Scientist: The target is a DUF5085 domain-containing protein from Streptococcus, or possibly one domain of it: MAEITYGMNQSLMMSNVLSVNYNIVGDEIEVAFQDMIQTAVAAGYTPKSNPFYSCPHIGELEDGTYNITVYLPVHEDYLGKEEIMEGTAYNSYFLVPRMAGVRVTGEEAVDFDKGIYVLTKLLLDNDLEESTPVFYISSKINDVLYTDIMVGIRAKKD

The starting minibinder is: QIDPEEAYARGLIKYDLQFYKDKETGEYVLNVYRLLEPEPIETFRSKDLEAIKAKGREAEAEYLQ

Modelled complex:
Amino acid sequence: MAEITYGMNQSLMMSNVLSVNYNIVGDEIEVAFQDMIQTAVAAGYTPKSNPFYSCPHIGELEDGTYNITVYLPVHEDYLGKEEIMEGTAYNSYFLVPRMAGVRVTGEEAVDFDKGIYVLTKLLLDNDLEESTPVFYISSKINDVLYTDIMVGIRAKKD
Amino acid sequence: QIDPEEAYARGLIKYDLQFYKDKETGEYVLNVYRLLEPEPIETFRSKDLEAIKAKGREAEAEYLQ
Repeated sequence: MAEITYGMNQSLMMSNVLSVNYNIVGDEIEVAFQDMIQTAVAAGYTPKSNPFYSCPHIGELEDGTYNITVYLPVHEDYLGKEEIMEGTAYNSYFLVPRMAGVRVTGEEAVDFDKGIYVLTKLLLDNDLEESTPVFYISSKINDVLYTDIMVGIRAKKD
Repeated sequence: QIDPEEAYARGLIKYDLQFYKDKETGEYVLNVYRLLEPEPIETFRSKDLEAIKAKGREAEAEYLQ
């Protein structure tokens, strides 16, 4: 059974982040990641870490697609590059200062669903609501793939 | 390493520079934001990439150190 851990005082802070919005079908996340990496490298950027993504909803759109944003931290200042793919944005800093998150192991939809359930319950139990899209950030530690499912939080209104 | 929230609270990270190309107008856009604020405090637009790069260097010196 996948082990789930969680936290309430997490944040994201990175520098030199490229982002692109994608419409994808099903589990095309890896295709979007490779497209983002290849485009960035062709434009002369050096990826600093793995790409990650956000989704404004936990679920698919009416037509079976997902609107996502892919983020790629890079080493270079974007201002020095000549080529830019339309639809690509650069930010010198990416910051979400207050987040709740859960870490899941496993790569199946059922593993992510368990993580989302825990995260949702955590927010409800603490009278919190989402202030950002949900972020999915994967890392591999000693050949084990972990995905951090994180969302910005704020106090719930009446 | 300083916790990102602590670094922000201590005034070490104050601004964000955003750069993109507007696909409707073909203009390069440089926005300066105070971090976590929804509206830019300055916006520069030009179809001339070198002009926007020059503005970007000025903005980096002024806002990012």

Where does it sit?

Colleague: All structures and effects on binding here are computed, not measured. The binder's first strand pairs with the target backbone at Y90 and S92. On one side, binder Y8, L35 and L36 meet target L95. On the other, the binder's second helix lies along the target stretch from D77 to E82.

Scientist: The first round tries D3M and Y20Q. What happens?

Colleague: Predicted affinity is lower, so the starting design remains the parent. Binder position 3, in a loop, has no lasting target contact either way. On the strand, Q20 rests against target A89 as Y20 does. Glutamine may cover that methyl group less well than a ring, but the contacts don't explain the drop.

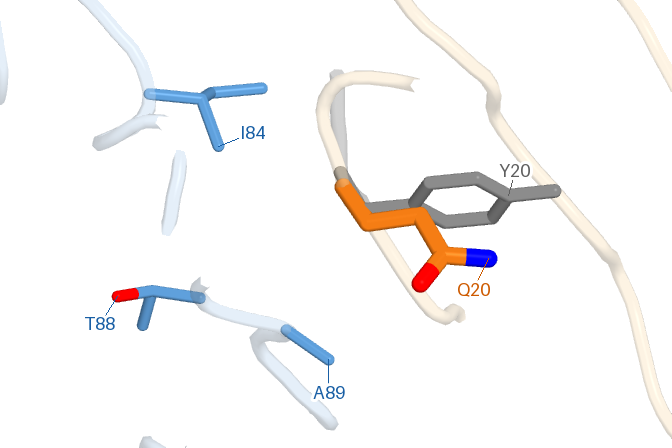
Y20Q near target I84, T88 and A89, with the old side chain gray, the new one orange and target residues blue. In every panel, a dashed line is a polar contact in that particular model; the text follows the consensus of the predictions, so the two can differ.

Scientist: What about the loop mutations K23N and L36Q?

Colleague: They are predicted to destabilize the complex and are dropped. Binder K23 lies against target E86, which the shorter, neutral asparagine only grazes. Binder L36 touches target L95 and P97, while Q36 keeps only P97. A polar amide probably suits that hydrophobic patch poorly, though either mutation could be responsible.

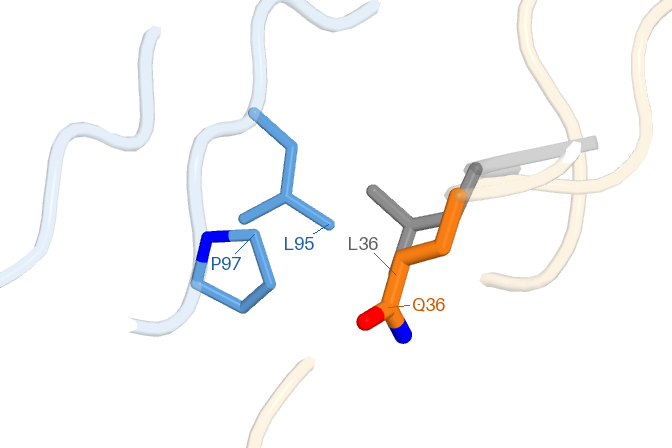
L36Q with target L95 and P97.

Scientist: And D16N with E60R?

Colleague: That design is more likely to bind, by the model, and becomes the parent. Binder N16 keeps the aspartate's hydrogen bonds to target N91, S92 and Y93. On the second helix, binder E60 puts a negative charge near target D77, whereas R60 forms a salt bridge with it. Removing the repulsion is a plausible benefit, though the mutations arrive together.

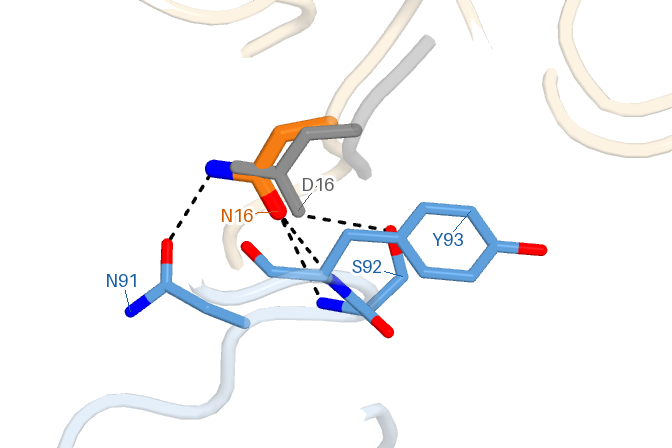
D16N with target N91, S92 and Y93.

Scientist: How do K21R and R60H compare with this parent?

Colleague: Predicted affinity is about the same, and the parent stays. Binder K21 only brushes target I84 and T88, and R21 finds no stable partner. Binder H60 gives up the salt bridge and leans on target L79. Avoiding a negative charge beside target D77 may therefore matter more than the bridge itself.

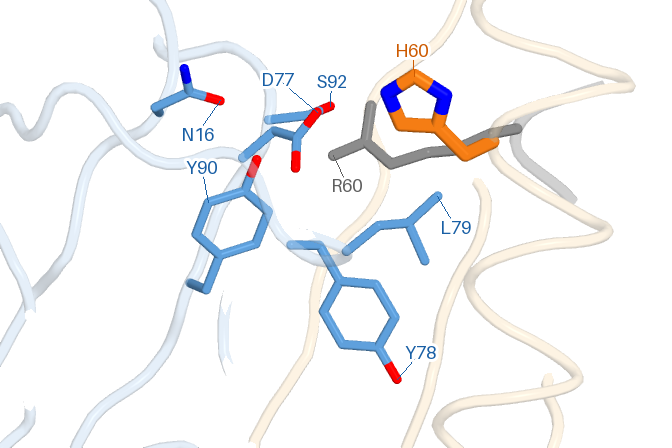
R60H amid target N16, D77, Y78, L79, Y90 and S92.

Scientist: Next come E5N and F19Y.

Colleague: They leave predicted stability essentially unchanged, and neither is kept. On the first helix, binder N5 still touches target M13 and adds hydrogen bonds to its backbone and to target Y93. Binder Y19 retains the strand pairing with target Y90 but trades target Y78 and I84 for L79. New hydrogen bonds need not pay off, since polar groups must shed water to form them.

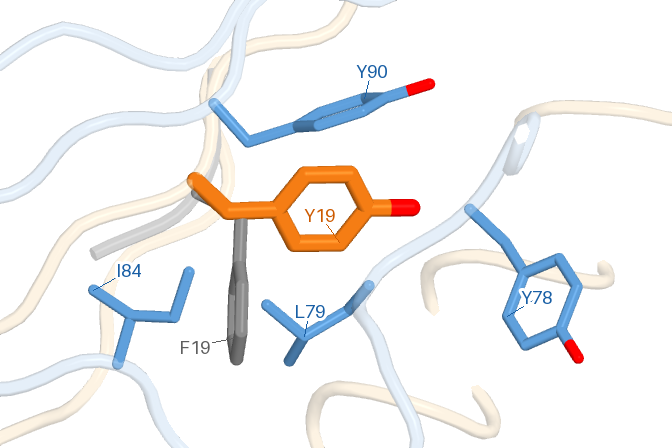
F19Y with target Y78, L79, I84 and Y90.

Scientist: What do K21E and G56W do?

Colleague: By the model, binding is about as likely as before, so the parent stands. Binder E21 hovers near target E86 and G87. On the second helix, binder G56 hardly reaches the target, while W56 contacts its Y78, L79 and Y90. Binder F19 loses its side-chain contact with that Y90. This loss, or the neighboring acids, might offset the added packing.

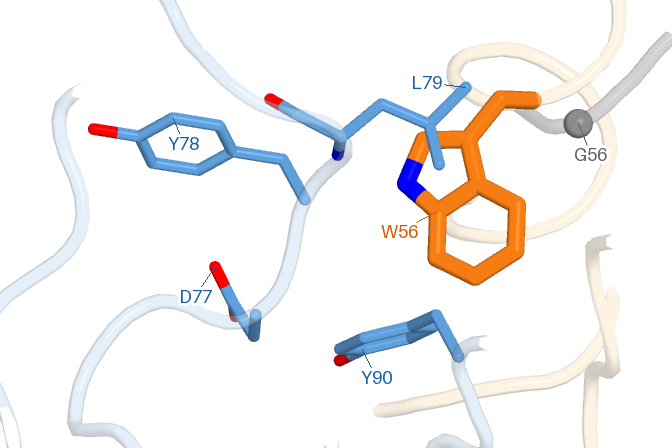
G56W with target D77, Y78, L79 and Y90.

Scientist: And two threonines, Y20T and K23T?

Colleague: Predicted affinity holds roughly level, and neither is carried forward. Binder T20 still touches target A89, and T23 settles against target E86, which K23 only skims in this parent. Threonine favors strands, and position 20 apparently does not require a ring.

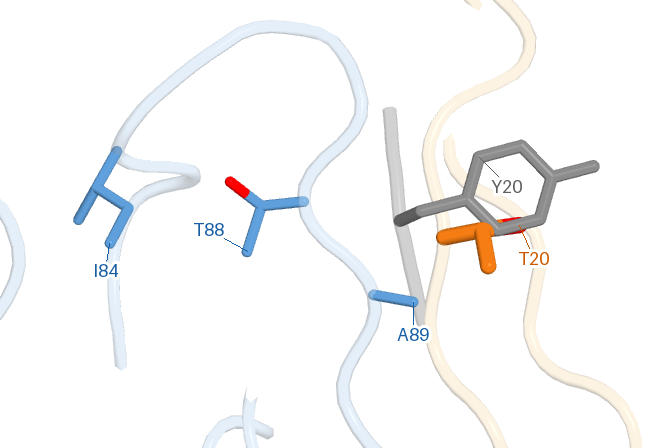
Y20T near target I84, T88 and A89.

Scientist: What if N16D restores the aspartate, alongside K53L?

Colleague: The complex is predicted to be about equally stable, so the parent is retained. Binder D16 hydrogen-bonds to the same target residues as N16. On the second helix, binder L53 exchanges the lysine's hydrogen bond to the target K81 backbone for contact with target Y78. Aspartate and asparagine look interchangeable here, which indirectly points to E60R for the earlier gain.

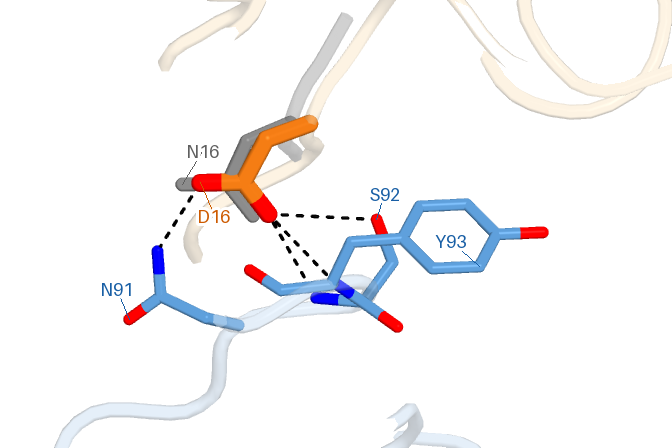
N16D with target N91, S92 and Y93.

Scientist: Now G56W returns, paired with E5R.

Colleague: This pair is predicted to stabilize the complex, giving a new parent. Binder R5 keeps the contact with target M13, and its long side chain hydrogen-bonds to both the side chain and backbone of target S11. Binder W56 spreads across target D77, Y78, L79 and Y90. Since G56W brings no net gain with K21E, the arginine may be contributing, or K21E may mask a benefit.

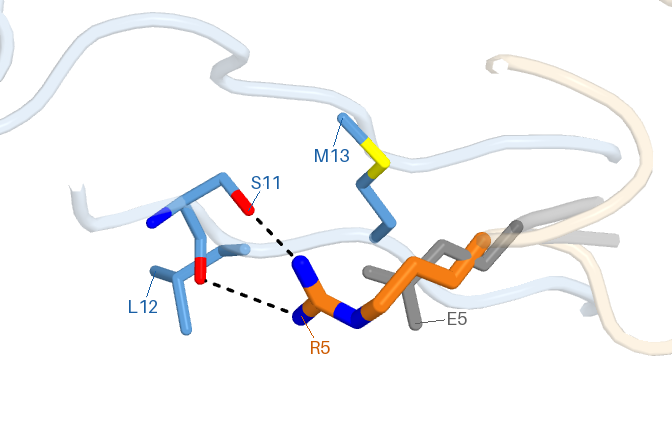
E5R with target S11, L12 and M13.

Scientist: How about K53Y and L64Y?

Colleague: The result is less likely to bind, by the model, and is set aside. Binder K53 only grazes target E82 in this parent, while Y53 touches target K81 and hydrogen-bonds to its backbone. Near the binder's end, Y64 presses against target S92 and Y93, which L64 scarcely reaches. Binder I13 loses target L95, but the mostly added contacts offer no clear explanation.

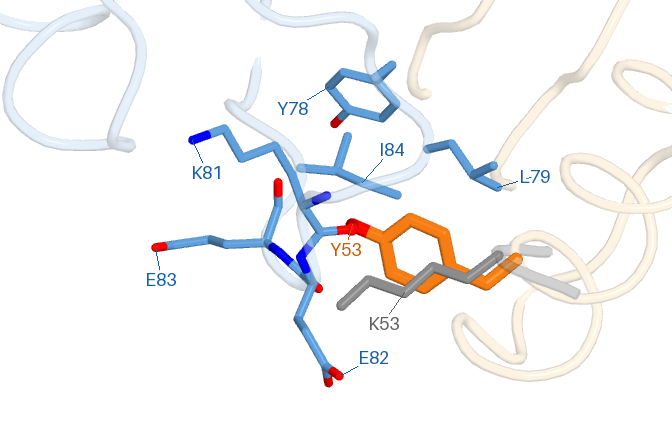
K53Y with target Y78, L79, K81, E82, E83 and I84.

Scientist: What follows from I13V and W56Y?

Colleague: Predicted affinity is higher, and both enter the parent. In a binder loop, the smaller V13 keeps target Y93 but releases L95, while binder P4 and Y8 gain contact with that Y93. Binder Y56 still covers target D77, L79 and Y90, and now hydrogen-bonds to Y90 and the D77 backbone. A ring tipped with a hydroxyl seems suited to this partly polar surface, although the valine may share the credit.

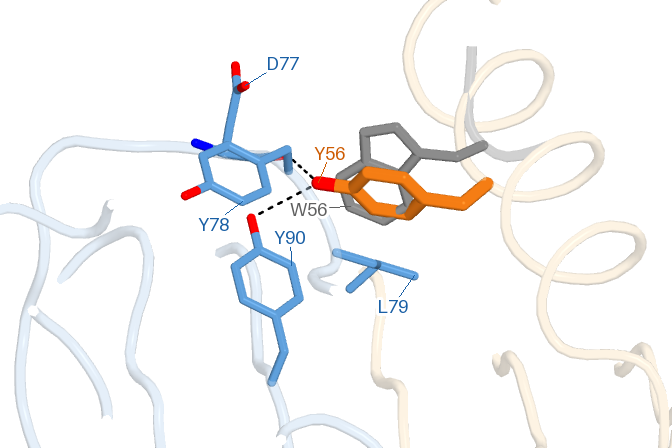
W56Y with target D77, Y78, L79 and Y90.

Scientist: Then Y8R, with Y56W bringing the tryptophan back?

Colleague: Together they are predicted to destabilize the complex sharply, and both are discarded. On the first helix, binder Y8 lies across target M13, Y93 and L95, whereas R8 holds none of them. Binder R5 also loses target S11. Binder W56 touches only target Y78, without the tyrosine's hydrogen bonds. Because an earlier parent accommodates W56, losing the ring at position 8 is the likelier main cause.

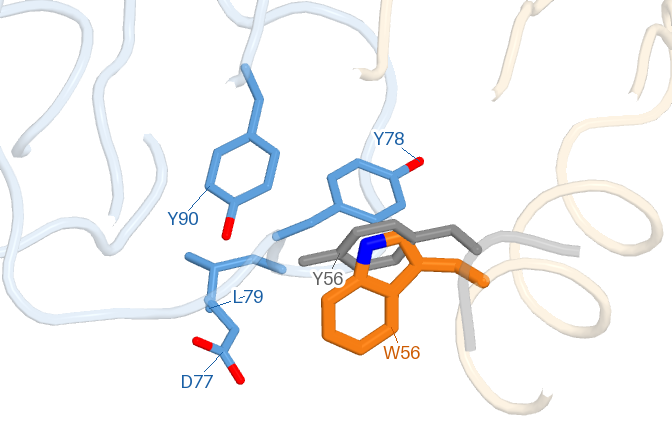
Y56W with target D77, Y78, L79 and Y90.

Scientist: What about N16A and Y56G?

Colleague: Binding becomes much less likely, by the model, so the parent stays. Binder A16 cannot make the asparagine's side-chain hydrogen bonds to target N91 and the backbone of S92 and Y93. Binder G56 gives up the tyrosine's packing and hydrogen bonds around target D77, L79 and Y90. Two separate anchors disappear, and their costs cannot be separated.

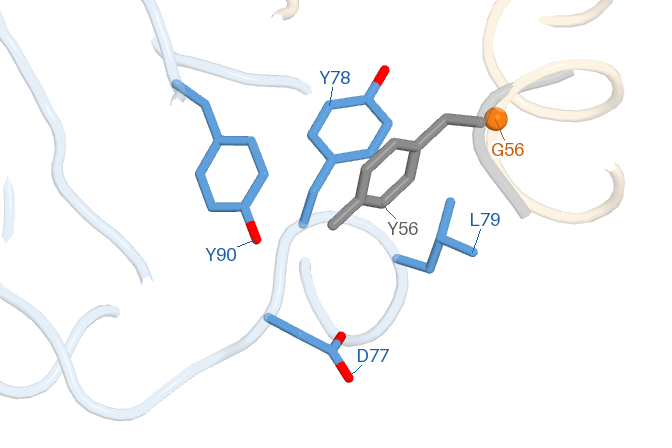
Y56G with target D77, Y78, L79 and Y90.

Scientist: And P4S with N16E?

Colleague: Predicted affinity is far lower, and neither is adopted. Binder S4 preserves the proline's contacts with target M14 and Y93, though it is less rigid. Binder E16 still hydrogen-bonds to target N91 but loses the backbone of S92 and Y93. Aspartate is tolerated here earlier, so glutamate's extra length is a more plausible problem than its charge.

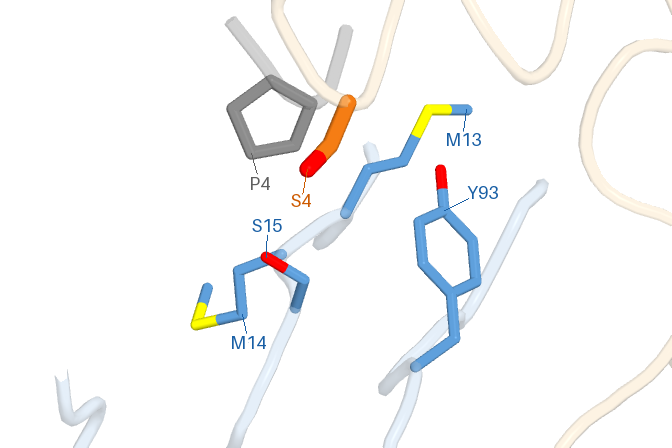
P4S with target M13, M14, S15 and Y93.

Scientist: How do L36F and R60Y fare?

Colleague: The model makes that design far less likely to bind, and the parent is unchanged. Binder F36 touches target L95 and P97, as the leucine does. Binder Y60 replaces the salt bridge to target D77 with a hydrogen bond, and binder P4 shifts off target M14 and Y93. Given that H60 is tolerated, the missing bridge may not be the whole story. The bulky rings might change how the binder sits.

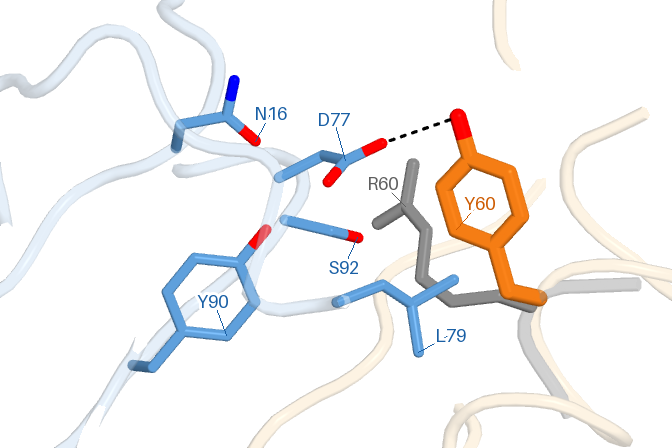
R60Y amid target N16, D77, L79, Y90 and S92.

Scientist: What about Q1L and L64F, at the binder's ends?

Colleague: They are predicted to destabilize the complex and are left out. Binder position 1 has no persistent target contact with either residue, and F64 only brushes target S92, like L64. The contacts don't account for this result.

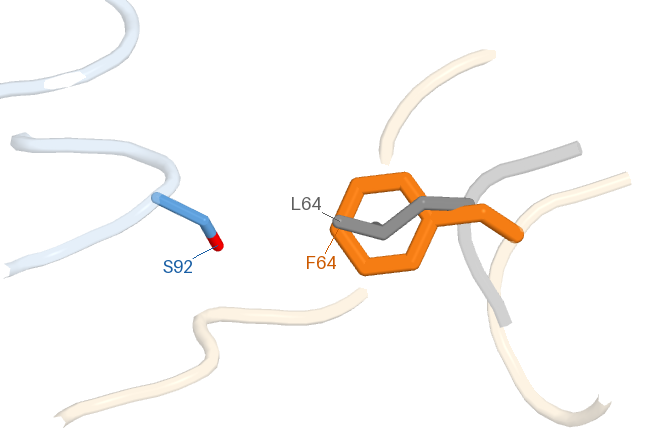
L64F with target S92.

Scientist: And L35V with K53E?

Colleague: Predicted affinity is much lower, so both are dropped. In a binder loop, the shorter V35 keeps target Y93 but loses L95. In this parent, binder K53 hydrogen-bonds to the backbone of target L79 and G80, while E53 turns to target Y78. Glutamate cannot donate to backbone carbonyls and may be unwelcome near the target's acidic residues, but the lost leucine contact could matter too.

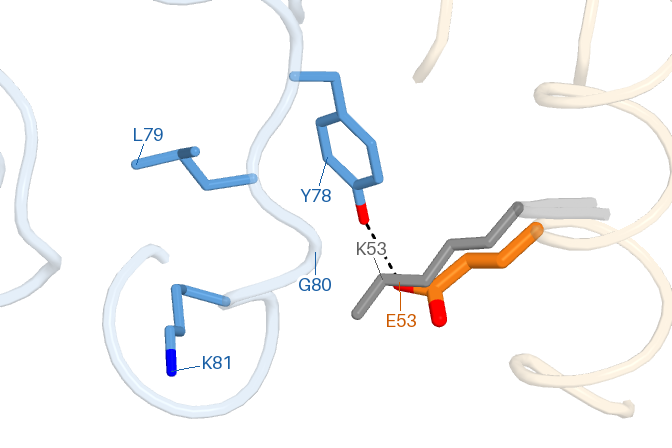
K53E with target Y78, L79, G80 and K81.

Scientist: Which design comes out best overall?

Colleague: The parent from round eleven, with far higher predicted affinity than the start and a confidently modelled interface. It carries E5R, I13V, D16N, G56Y and E60R: QIDPREAYARGLVKYNLQFYKDKETGEYVLNVYRLLEPEPIETFRSKDLEAIKAKYREARAEYLQ

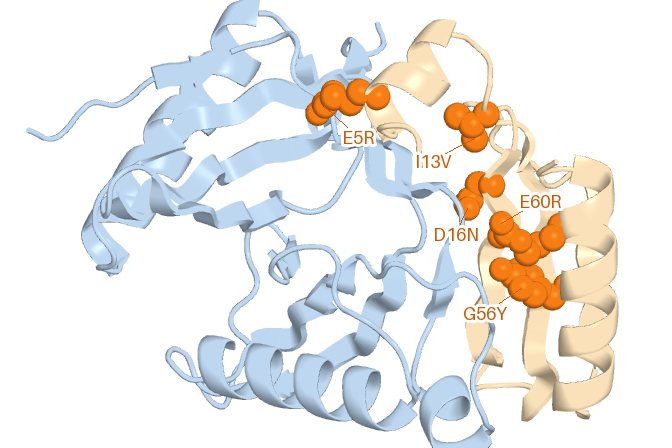
The whole final complex, with the target pale blue, the binder pale orange and side chains that differ from the start as orange spheres.

Scientist: So what does this target want from a binder?

Colleague: The predictions favor a strand that pairs with target Y90 and S92 through binder F19 and L17, with a short polar residue, asparagine or aspartate, at 16. On one side, they favor hydrophobic cover for target M13, Y93, L95 and P97 from binder Y8, V13, L35 and L36, with R5 reaching target S11. On the other, they favor tyrosine at binder 56 against target L79 and Y90, arginine at 60 facing target D77, and lysine at 53, though leucine is tolerated there.

Since the mutations come in pairs, the cautions are inferences. The predictions disfavor acids at binder 53 and 60, alanine or glutamate at 16, arginine at 8, valine at 35, and glutamine or phenylalanine at 36. Designs with new aromatic rings at 53, 60 or 64 also have lower predicted affinity when those rings are tyrosine or phenylalanine, even where they add contacts.